# Substitutions in a minibinder against an endostatin domain-containing protein

The target is a chordate collagenase NC10/endostatin domain-containing protein, possibly just one domain of it: MAFLLSFLQLHLVALNLPFSAGLTATYRAFLSSHLQDLATVVRKTDRYNLPIVNLKGEMLFHNWESIFKGNGGEFNINVPIYSFDGRNVMTDPSWPQKVIWHGSTANGIRMVSNYCEAWHTSDLAAMGQASPLKKGKLLDQKAYSCSNQFIVLCIENSFVSDPQGK

The starting binder has 83 residues: VRAFDMLSPEQLAELRRRAAVQLRRLEAARRRGLERLANSENATPEEVGLLRRFLTAADFLREVARRRAAGDYSFPLAYFKPR

Predicted starting complex, target first:
Amino acid sequence: MAFLLSFLQLHLVALNLPFSAGLTATYRAFLSSHLQDLATVVRKTDRYNLPIVNLKGEMLFHNWESIFKGNGGEFNINVPIYSFDGRNVMTDPSWPQKVIWHGSTANGIRMVSNYCEAWHTSDLAAMGQASPLKKGKLLDQKAYSCSNQFIVLCIENSFVSDPQGK
Amino acid sequence: VRAFDMLSPEQLAELRRRAAVQLRRLEAARRRGLERLANSENATPEEVGLLRRFLTAADFLREVARRRAAGDYSFPLAYFKPR
Repeated sequence: MAFLLSFLQLHLVALNLPFSAGLTATYRAFLSSHLQDLATVVRKTDRYNLPIVNLKGEMLFHNWESIFKGNGGEFNINVPIYSFDGRNVMTDPSWPQKVIWHGSTANGIRMVSNYCEAWHTSDLAAMGQASPLKKGKLLDQKAYSCSNQFIVLCIENSFVSDPQGK
Repeated sequence: VRAFDMLSPEQLAELRRRAAVQLRRLEAARRRGLERLANSENATPEEVGLLRRFLTAADFLREVARRRAAGDYSFPLAYFKPR
């Protein structure tokens, strides 16, 4: 089971605080980087067999792979996406720009040099791929300046301790 | 309509097992966060603020995981926030 949640300032957080490190074992950011395509953030064995739901268990996607079938990650905009403190990010004024970062094509492949230097910079001249949510698409992507304070979604880390080492 | 009502018994069992693991991980992460907060005399206000937001999120996510590990798929909005 996977949730789409948001962090208020994930792309500005240095990894020297416990916030990012403490949640990596339980949640993954919905982001591409130079090390990983967005489409591979969920473990392969979980990509087809689990629905993607909001924090209330309401369905957003039939499965992980359905996000990346080339339709821009279309979902029912009447199903809310909740923050880690239970607010609806689609309507709450704490997120005035209803735009998500991801750094990807519609197929979840990294856009080279368009992931804000692996989400370590807010420099005006650096670029990232992001998608406005108003059309009900997670991956209706365009390039935006990394100085924008957009939403970072998270998905539940779908694996438990693996005897094979990962 | 909740996806939980459409899962097979095997999928529900896997979901509960994963929730129990997540609960233990969140408990450990919360404990480490509390220790860092107790030892934060040299931290900036921004660092303390991020740590406090982390602990709030950890508490909320622990309660969700605890419910799911017990087979309770209710959502704790009323527990979490008045507004």

The binder's first helix runs past target Thr26, Asp46 and Val160. Its second covers a largely hydrophobic surface including target Phe19, Leu23, Leu55 and Phe84, and its loops reach target Lys56 and Gly57. Residues not marked as the target's belong to the binder.

All structures and changes in binding here are predictions rather than measurements. Each trial modifies the best design so far, the incumbent, and is compared with it.

1. In the first helix, Gln11 hydrogen-bonds to the backbone of target Asn49 and Leu15 rests on target Met1, so what does Gln11Asn + Leu15Met do? The modelled interaction gets weaker. No reliable pose emerges; the shorter asparagine may miss the hydrogen bond, but either substitution could be responsible.

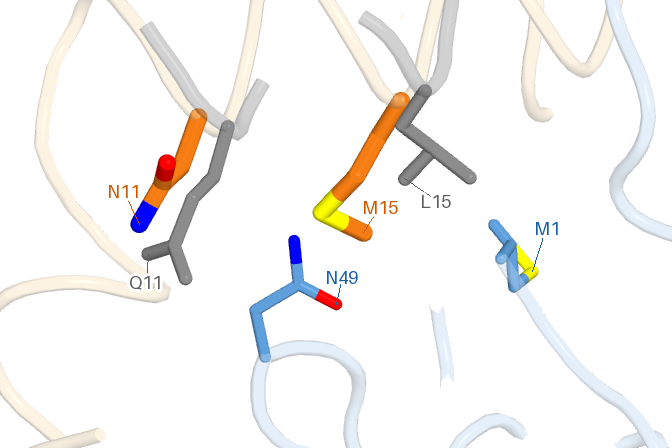
Gln11Asn + Leu15Met near target Met1 and Asn49, with old side chains gray, new ones orange and target residues blue. The close-ups each come from a single predicted structure, whose polar contacts are dashed; the discussion ignores those that don't recur across predictions.

2. What about Arg18Met, where the first-helix arginine forms a salt bridge with target Asp46? It is predicted to weaken binding greatly. The variant's placement is uncertain, but neutral methionine cannot keep that charge pair, a likely cause.

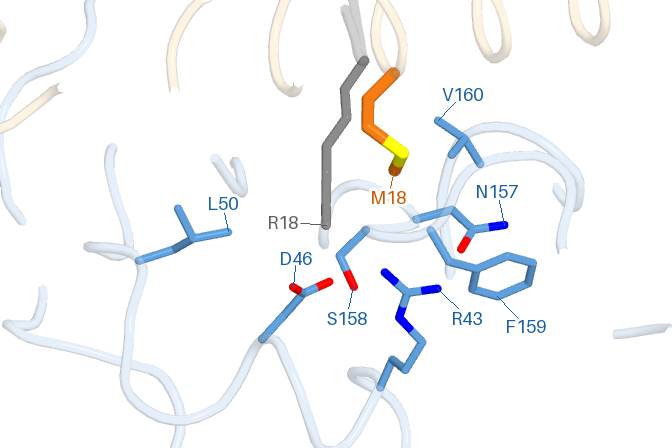
Arg18Met overlaid on the incumbent's pose, near target Arg43, Asp46 and Leu50.

3. Loop residue Arg2 hydrogen-bonds to the backbone of target Lys56, Leu15 meets target Met1, loop residue Ala43 has no stable partner, and second-helix Leu61 lies against target Tyr27 and Phe84. How does Arg2Thr + Leu15Val + Ala43Leu + Leu61Met fare? It is predicted to improve binding and becomes the incumbent. Thr2 meets target Gly57, Val15 grazes target Met1, Leu43 stays free, and Met61 contacts target Leu55 and Phe84. The binder shifts, losing Arg18's salt bridge among other contacts. Flexible methionine may suit the hydrophobic patch, though no substitution is isolated.

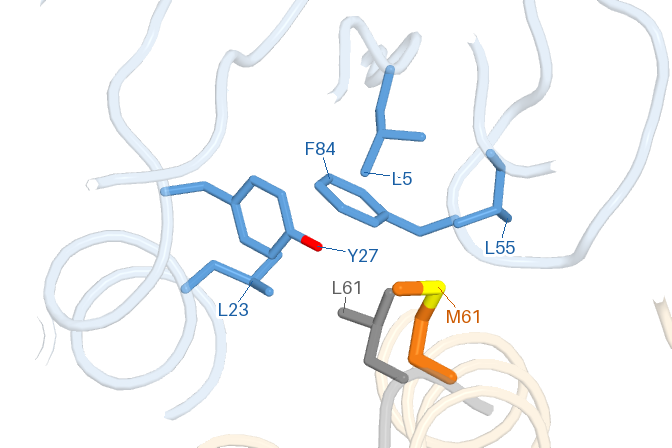
Leu61Met among target Tyr27, Leu55 and Phe84.

4. Ala57, in the second helix, sits against target Phe84; what follows from Ala57Leu? Predicted binding weakens. Leucine additionally reaches target Leu23 and Tyr27, but the binder moves and Phe60 leaves target Asp85 and Gly86. Despite the new contacts, the bulk probably disturbs a close fit.

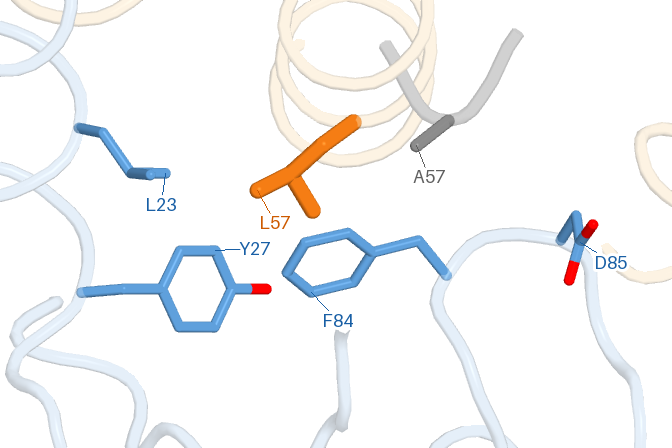
Ala57Leu beside target Leu23, Tyr27 and Phe84.

5. Second-helix Phe60 covers target Asp85 and Gly86, while loop residue Phe75 touches target Leu55, Lys56 and Tyr82. What happens with Phe60Ala + Phe75Gln? The design is far less likely to bind, by the model. Its pose is unresolved; lost aromatic packing at either position could explain the result.

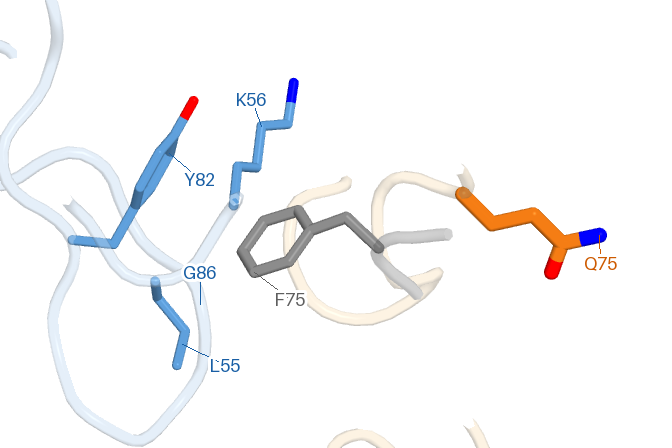
Phe75Gln overlaid on the incumbent's pose, near target Leu55, Lys56 and Tyr82.

6. And Phe54Glu + Phe75Arg, which replaces the same loop residue and a second-helix ring lying on target Phe19? The modelled interaction gets much weaker, with no dependable placement. A charge against the hydrophobic target Phe19 is plausibly costly, although the two effects cannot be separated.

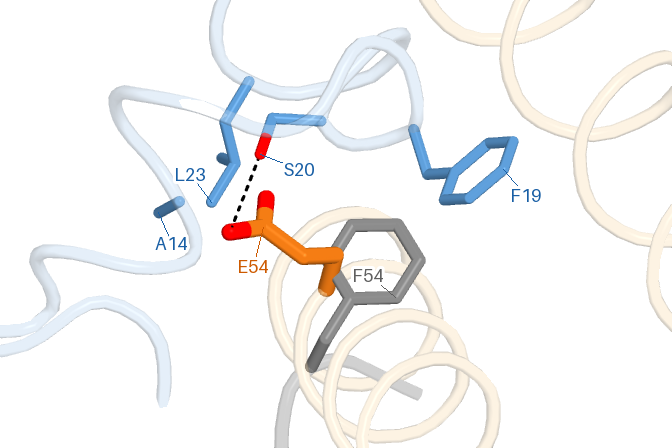
Phe54Glu near target Ala14, Phe19 and Leu23.

7. Arg68, in the second helix, hydrogen-bonds to the backbone of target Leu55. How does Arg68Tyr compare? It is predicted to impair binding severely. The new contacts are uncertain, but a rigid ring probably cannot present a hydrogen-bond donor where flexible arginine does.

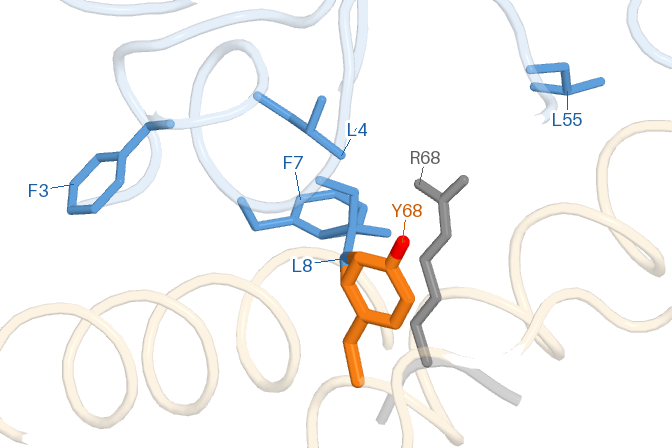
Arg68Tyr near target Phe3, Phe7 and Leu55.

8. Arg18 now only brushes target Glu156 and Ser158, and loop residue Phe80 leans on target Arg87. What does Arg18Glu + Phe80Tyr bring? The modelled interaction gets stronger, and both substitutions carry forward. In a shifted pose, Glu18 contacts target Phe159 but lies near the like-charged target Glu156, while Tyr80 has no lasting partner. These contacts do not readily explain the gain.

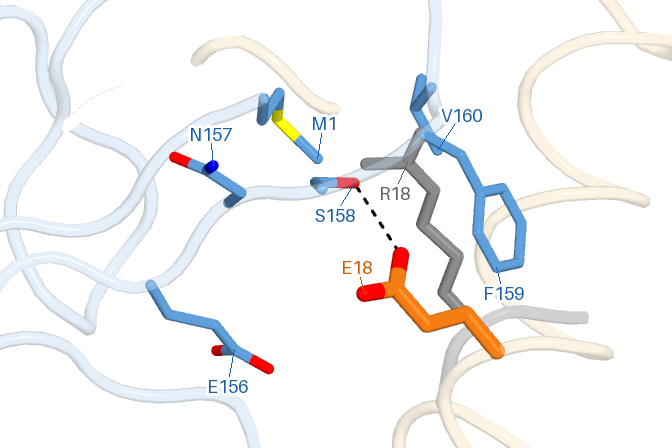
Arg18Glu near target Glu156, Ser158 and Phe159.

9. With Phe54 against target Phe19, Ser20 and Leu23, and Phe75 against target Leu55, Lys56, Tyr82 and Gly86, what comes of Phe54Leu + Phe75Glu? By the model, binding becomes far less likely, and no clear pose appears. Leucine may be too small to replace the ring, though the glutamate could also contribute.

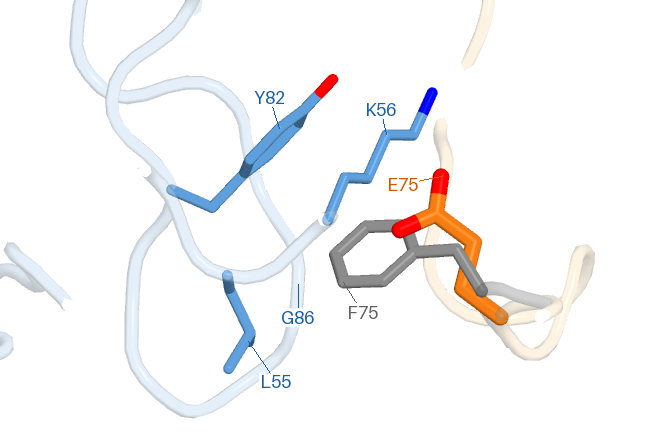
Phe75Glu overlaid on the incumbent's pose, near target Leu55, Lys56 and Tyr82.

10. Loop residue Leu7 skims target Met1, and Arg68 still holds the backbone of target Leu55. Where does Leu7Phe + Arg68Val lead? Predicted binding weakens sharply. The geometry is uncertain, but valine's side chain cannot hydrogen-bond, which would fit trial 7 without clearing Phe7 of a role.

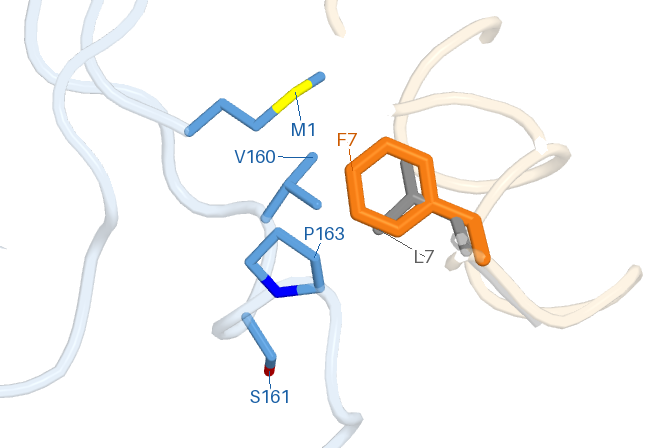
Leu7Phe overlaid on the incumbent's pose, near target Met1, Val160 and Pro163.

11. Gln11 now lies just within reach of target Val160; does Gln11Ile make a difference? It is predicted to impair binding. Isoleucine only grazes target Met1 and Val160, and Leu26 gains contact with target Leu23. The contacts leave the decline unexplained.

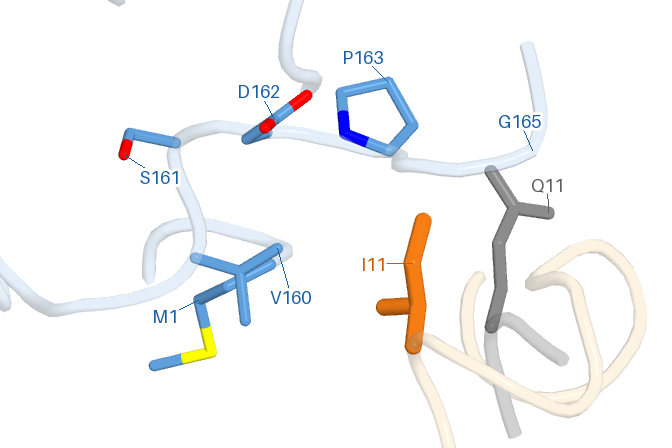
Gln11Ile near target Met1 and Val160.

12. What does Phe60Arg do, where the ring lies across target Leu55, Asp85 and Gly86? The modelled interaction gets far weaker, leaving no trustworthy pose. Although an aspartate is nearby, this surface seems to prefer a flat, nonpolar partner to a positive charge.

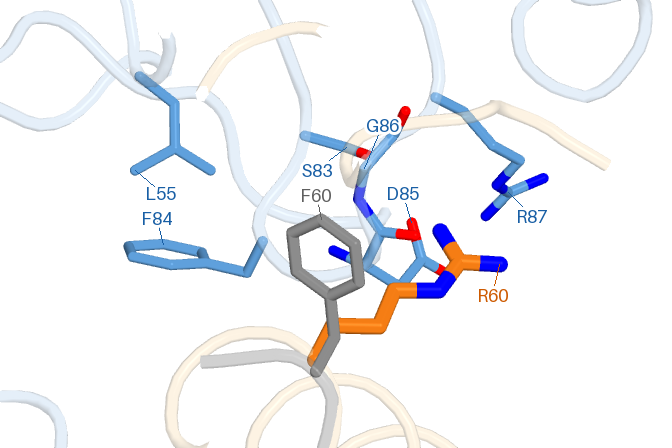
Phe60Arg overlaid on the incumbent's pose, near target Leu55, Asp85 and Gly86.

13. Loop residue Phe4 rests on target Gly57, while first-helix Arg36 has no consistent contact. How does Phe4Asp + Arg36Leu fare? It is much less likely to bind, by the model, and cannot be placed reliably. Losing the ring over the glycine is a reasonable suspect, though it is not tested alone.

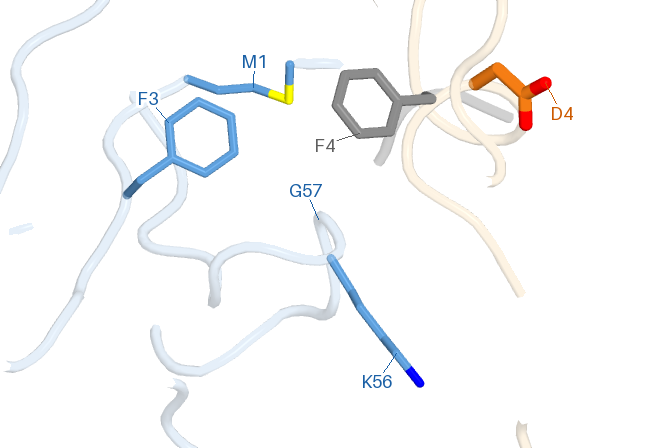
Phe4Asp overlaid on the incumbent's pose, near target Met1 and Gly57.

14. Gln11 and Arg32, in the first helix, lightly touch target Val160 and Gly22 respectively; Ala57 meets target Phe84, and Arg68 bonds to target Leu55. What of Gln11Ser + Arg32Phe + Ala57Ile + Arg68Leu? The set is predicted to weaken binding greatly. With the pose unsettled, crowding at 57 and a lost hydrogen bond at 68 are inferences from earlier trials.

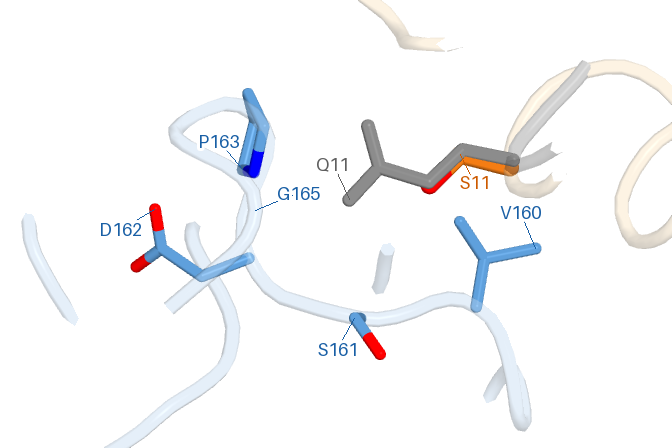
Gln11Ser overlaid on the incumbent's pose, near target Val160 and Asp162.

15. First-helix Gly33 scarcely reaches target Phe19, and Phe75 still contacts target Leu55, Lys56, Tyr82 and Gly86. What happens with Gly33Phe + Phe75Asp? The pair is predicted to strengthen binding and joins the incumbent. As the binder shifts, Phe33 settles against target Gly22 and Leu23, and Asp75 forms a salt bridge with target Lys56. Either the added packing or the charge pair may help. Since Phe75 is replaceable here, the losses in trials 5, 6 and 9 may owe more to Phe60 and Phe54.

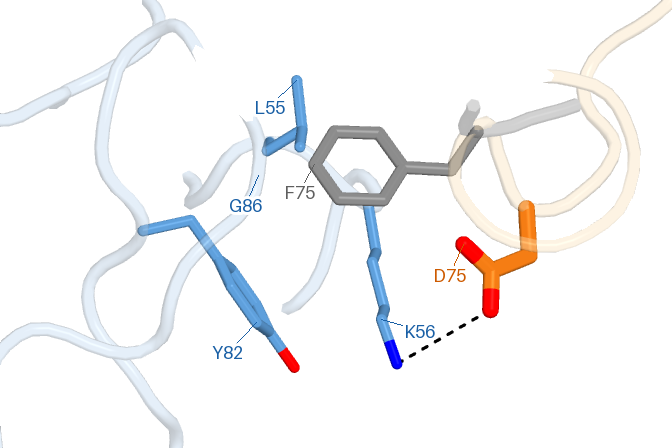
Phe75Asp beside target Leu55, Lys56 and Tyr82.

16. Loop residue Ala3 pairs backbone to backbone with target Gly57 and touches target Met59, while second-helix Arg53 has no regular partner. What does Ala3Gln + Arg53His do? Modelled binding becomes much weaker, without a credible pose. Glutamine may crowd the backbone pairing, though the histidine's share is unknown.

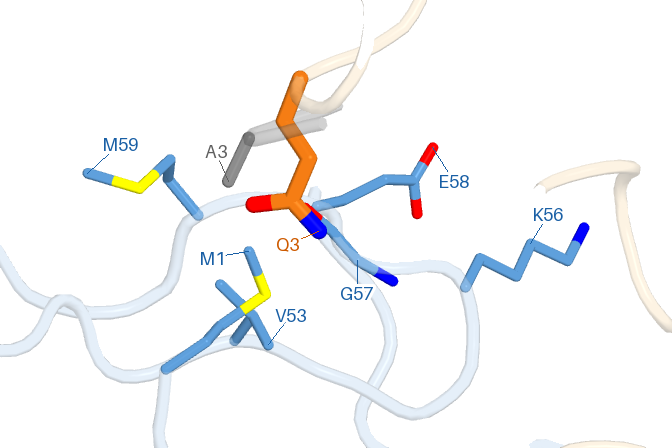
Ala3Gln overlaid on the incumbent's pose, near target Gly57 and Met59.

17. Glu18 makes a backbone hydrogen bond with target Ser158, so what results from Glu18Arg? The design is more likely to bind, by the model, and the substitution is kept. Arg18 lies against target Met1 and regains its salt bridge with target Asp46, which probably outweighs repulsion from nearby target Arg43. That bridge was already absent before trial 8, perhaps explaining why glutamate was tolerated then.

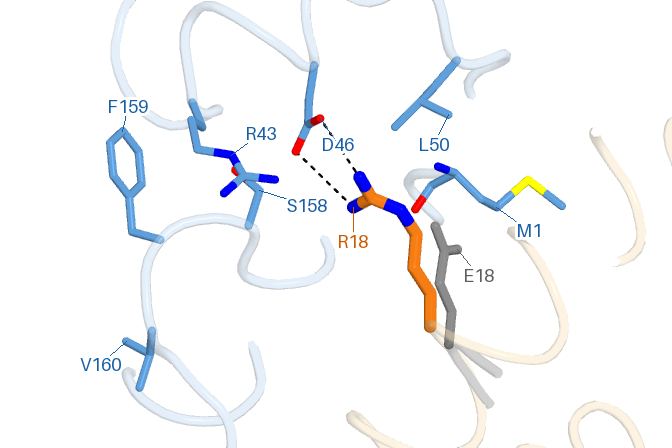
Glu18Arg near target Met1, Arg43 and Asp46.

This incumbent is the best design overall and is predicted to bind far more strongly than the start. It carries Arg2Thr + Leu15Val + Gly33Phe + Ala43Leu + Leu61Met + Phe75Asp + Phe80Tyr: VTAFDMLSPEQLAEVRRRAAVQLRRLEAARRRFLERLANSENLTPEEVGLLRRFLTAADFMREVARRRAAGDYSDPLAYYKPR

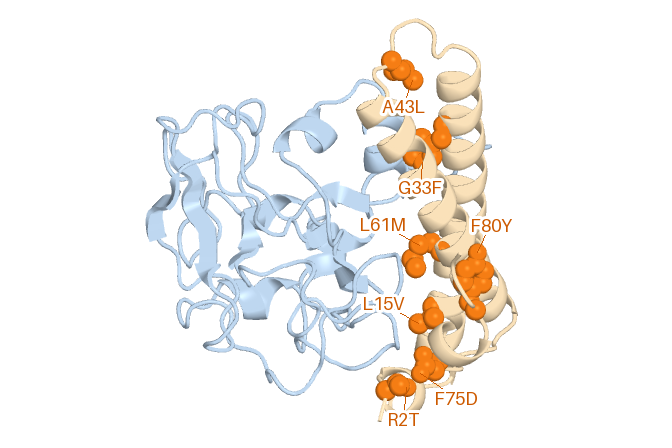
The final complex, with the target pale blue, the binder pale orange and side chains that differ from the start as orange spheres.

What, then, does this target want from a binder? The clearest predictions, from single substitutions, favor arginine at 18 within reach of target Asp46, arginine at 68 for the backbone of target Leu55, an aromatic ring at 60 over target Leu55 and Phe84, and a small residue at 57.

Less directly, combined substitutions favor phenylalanines at 33 and 54 around target Phe19 and Leu23, methionine at 61, aspartate at 75 facing target Lys56, and a small residue at 3 followed by a ring at 4 beside target Gly57. The predictions argue against charges at 4, 54 or 60, extra bulk at 3 or 57, and replacing Gln11 or Arg68.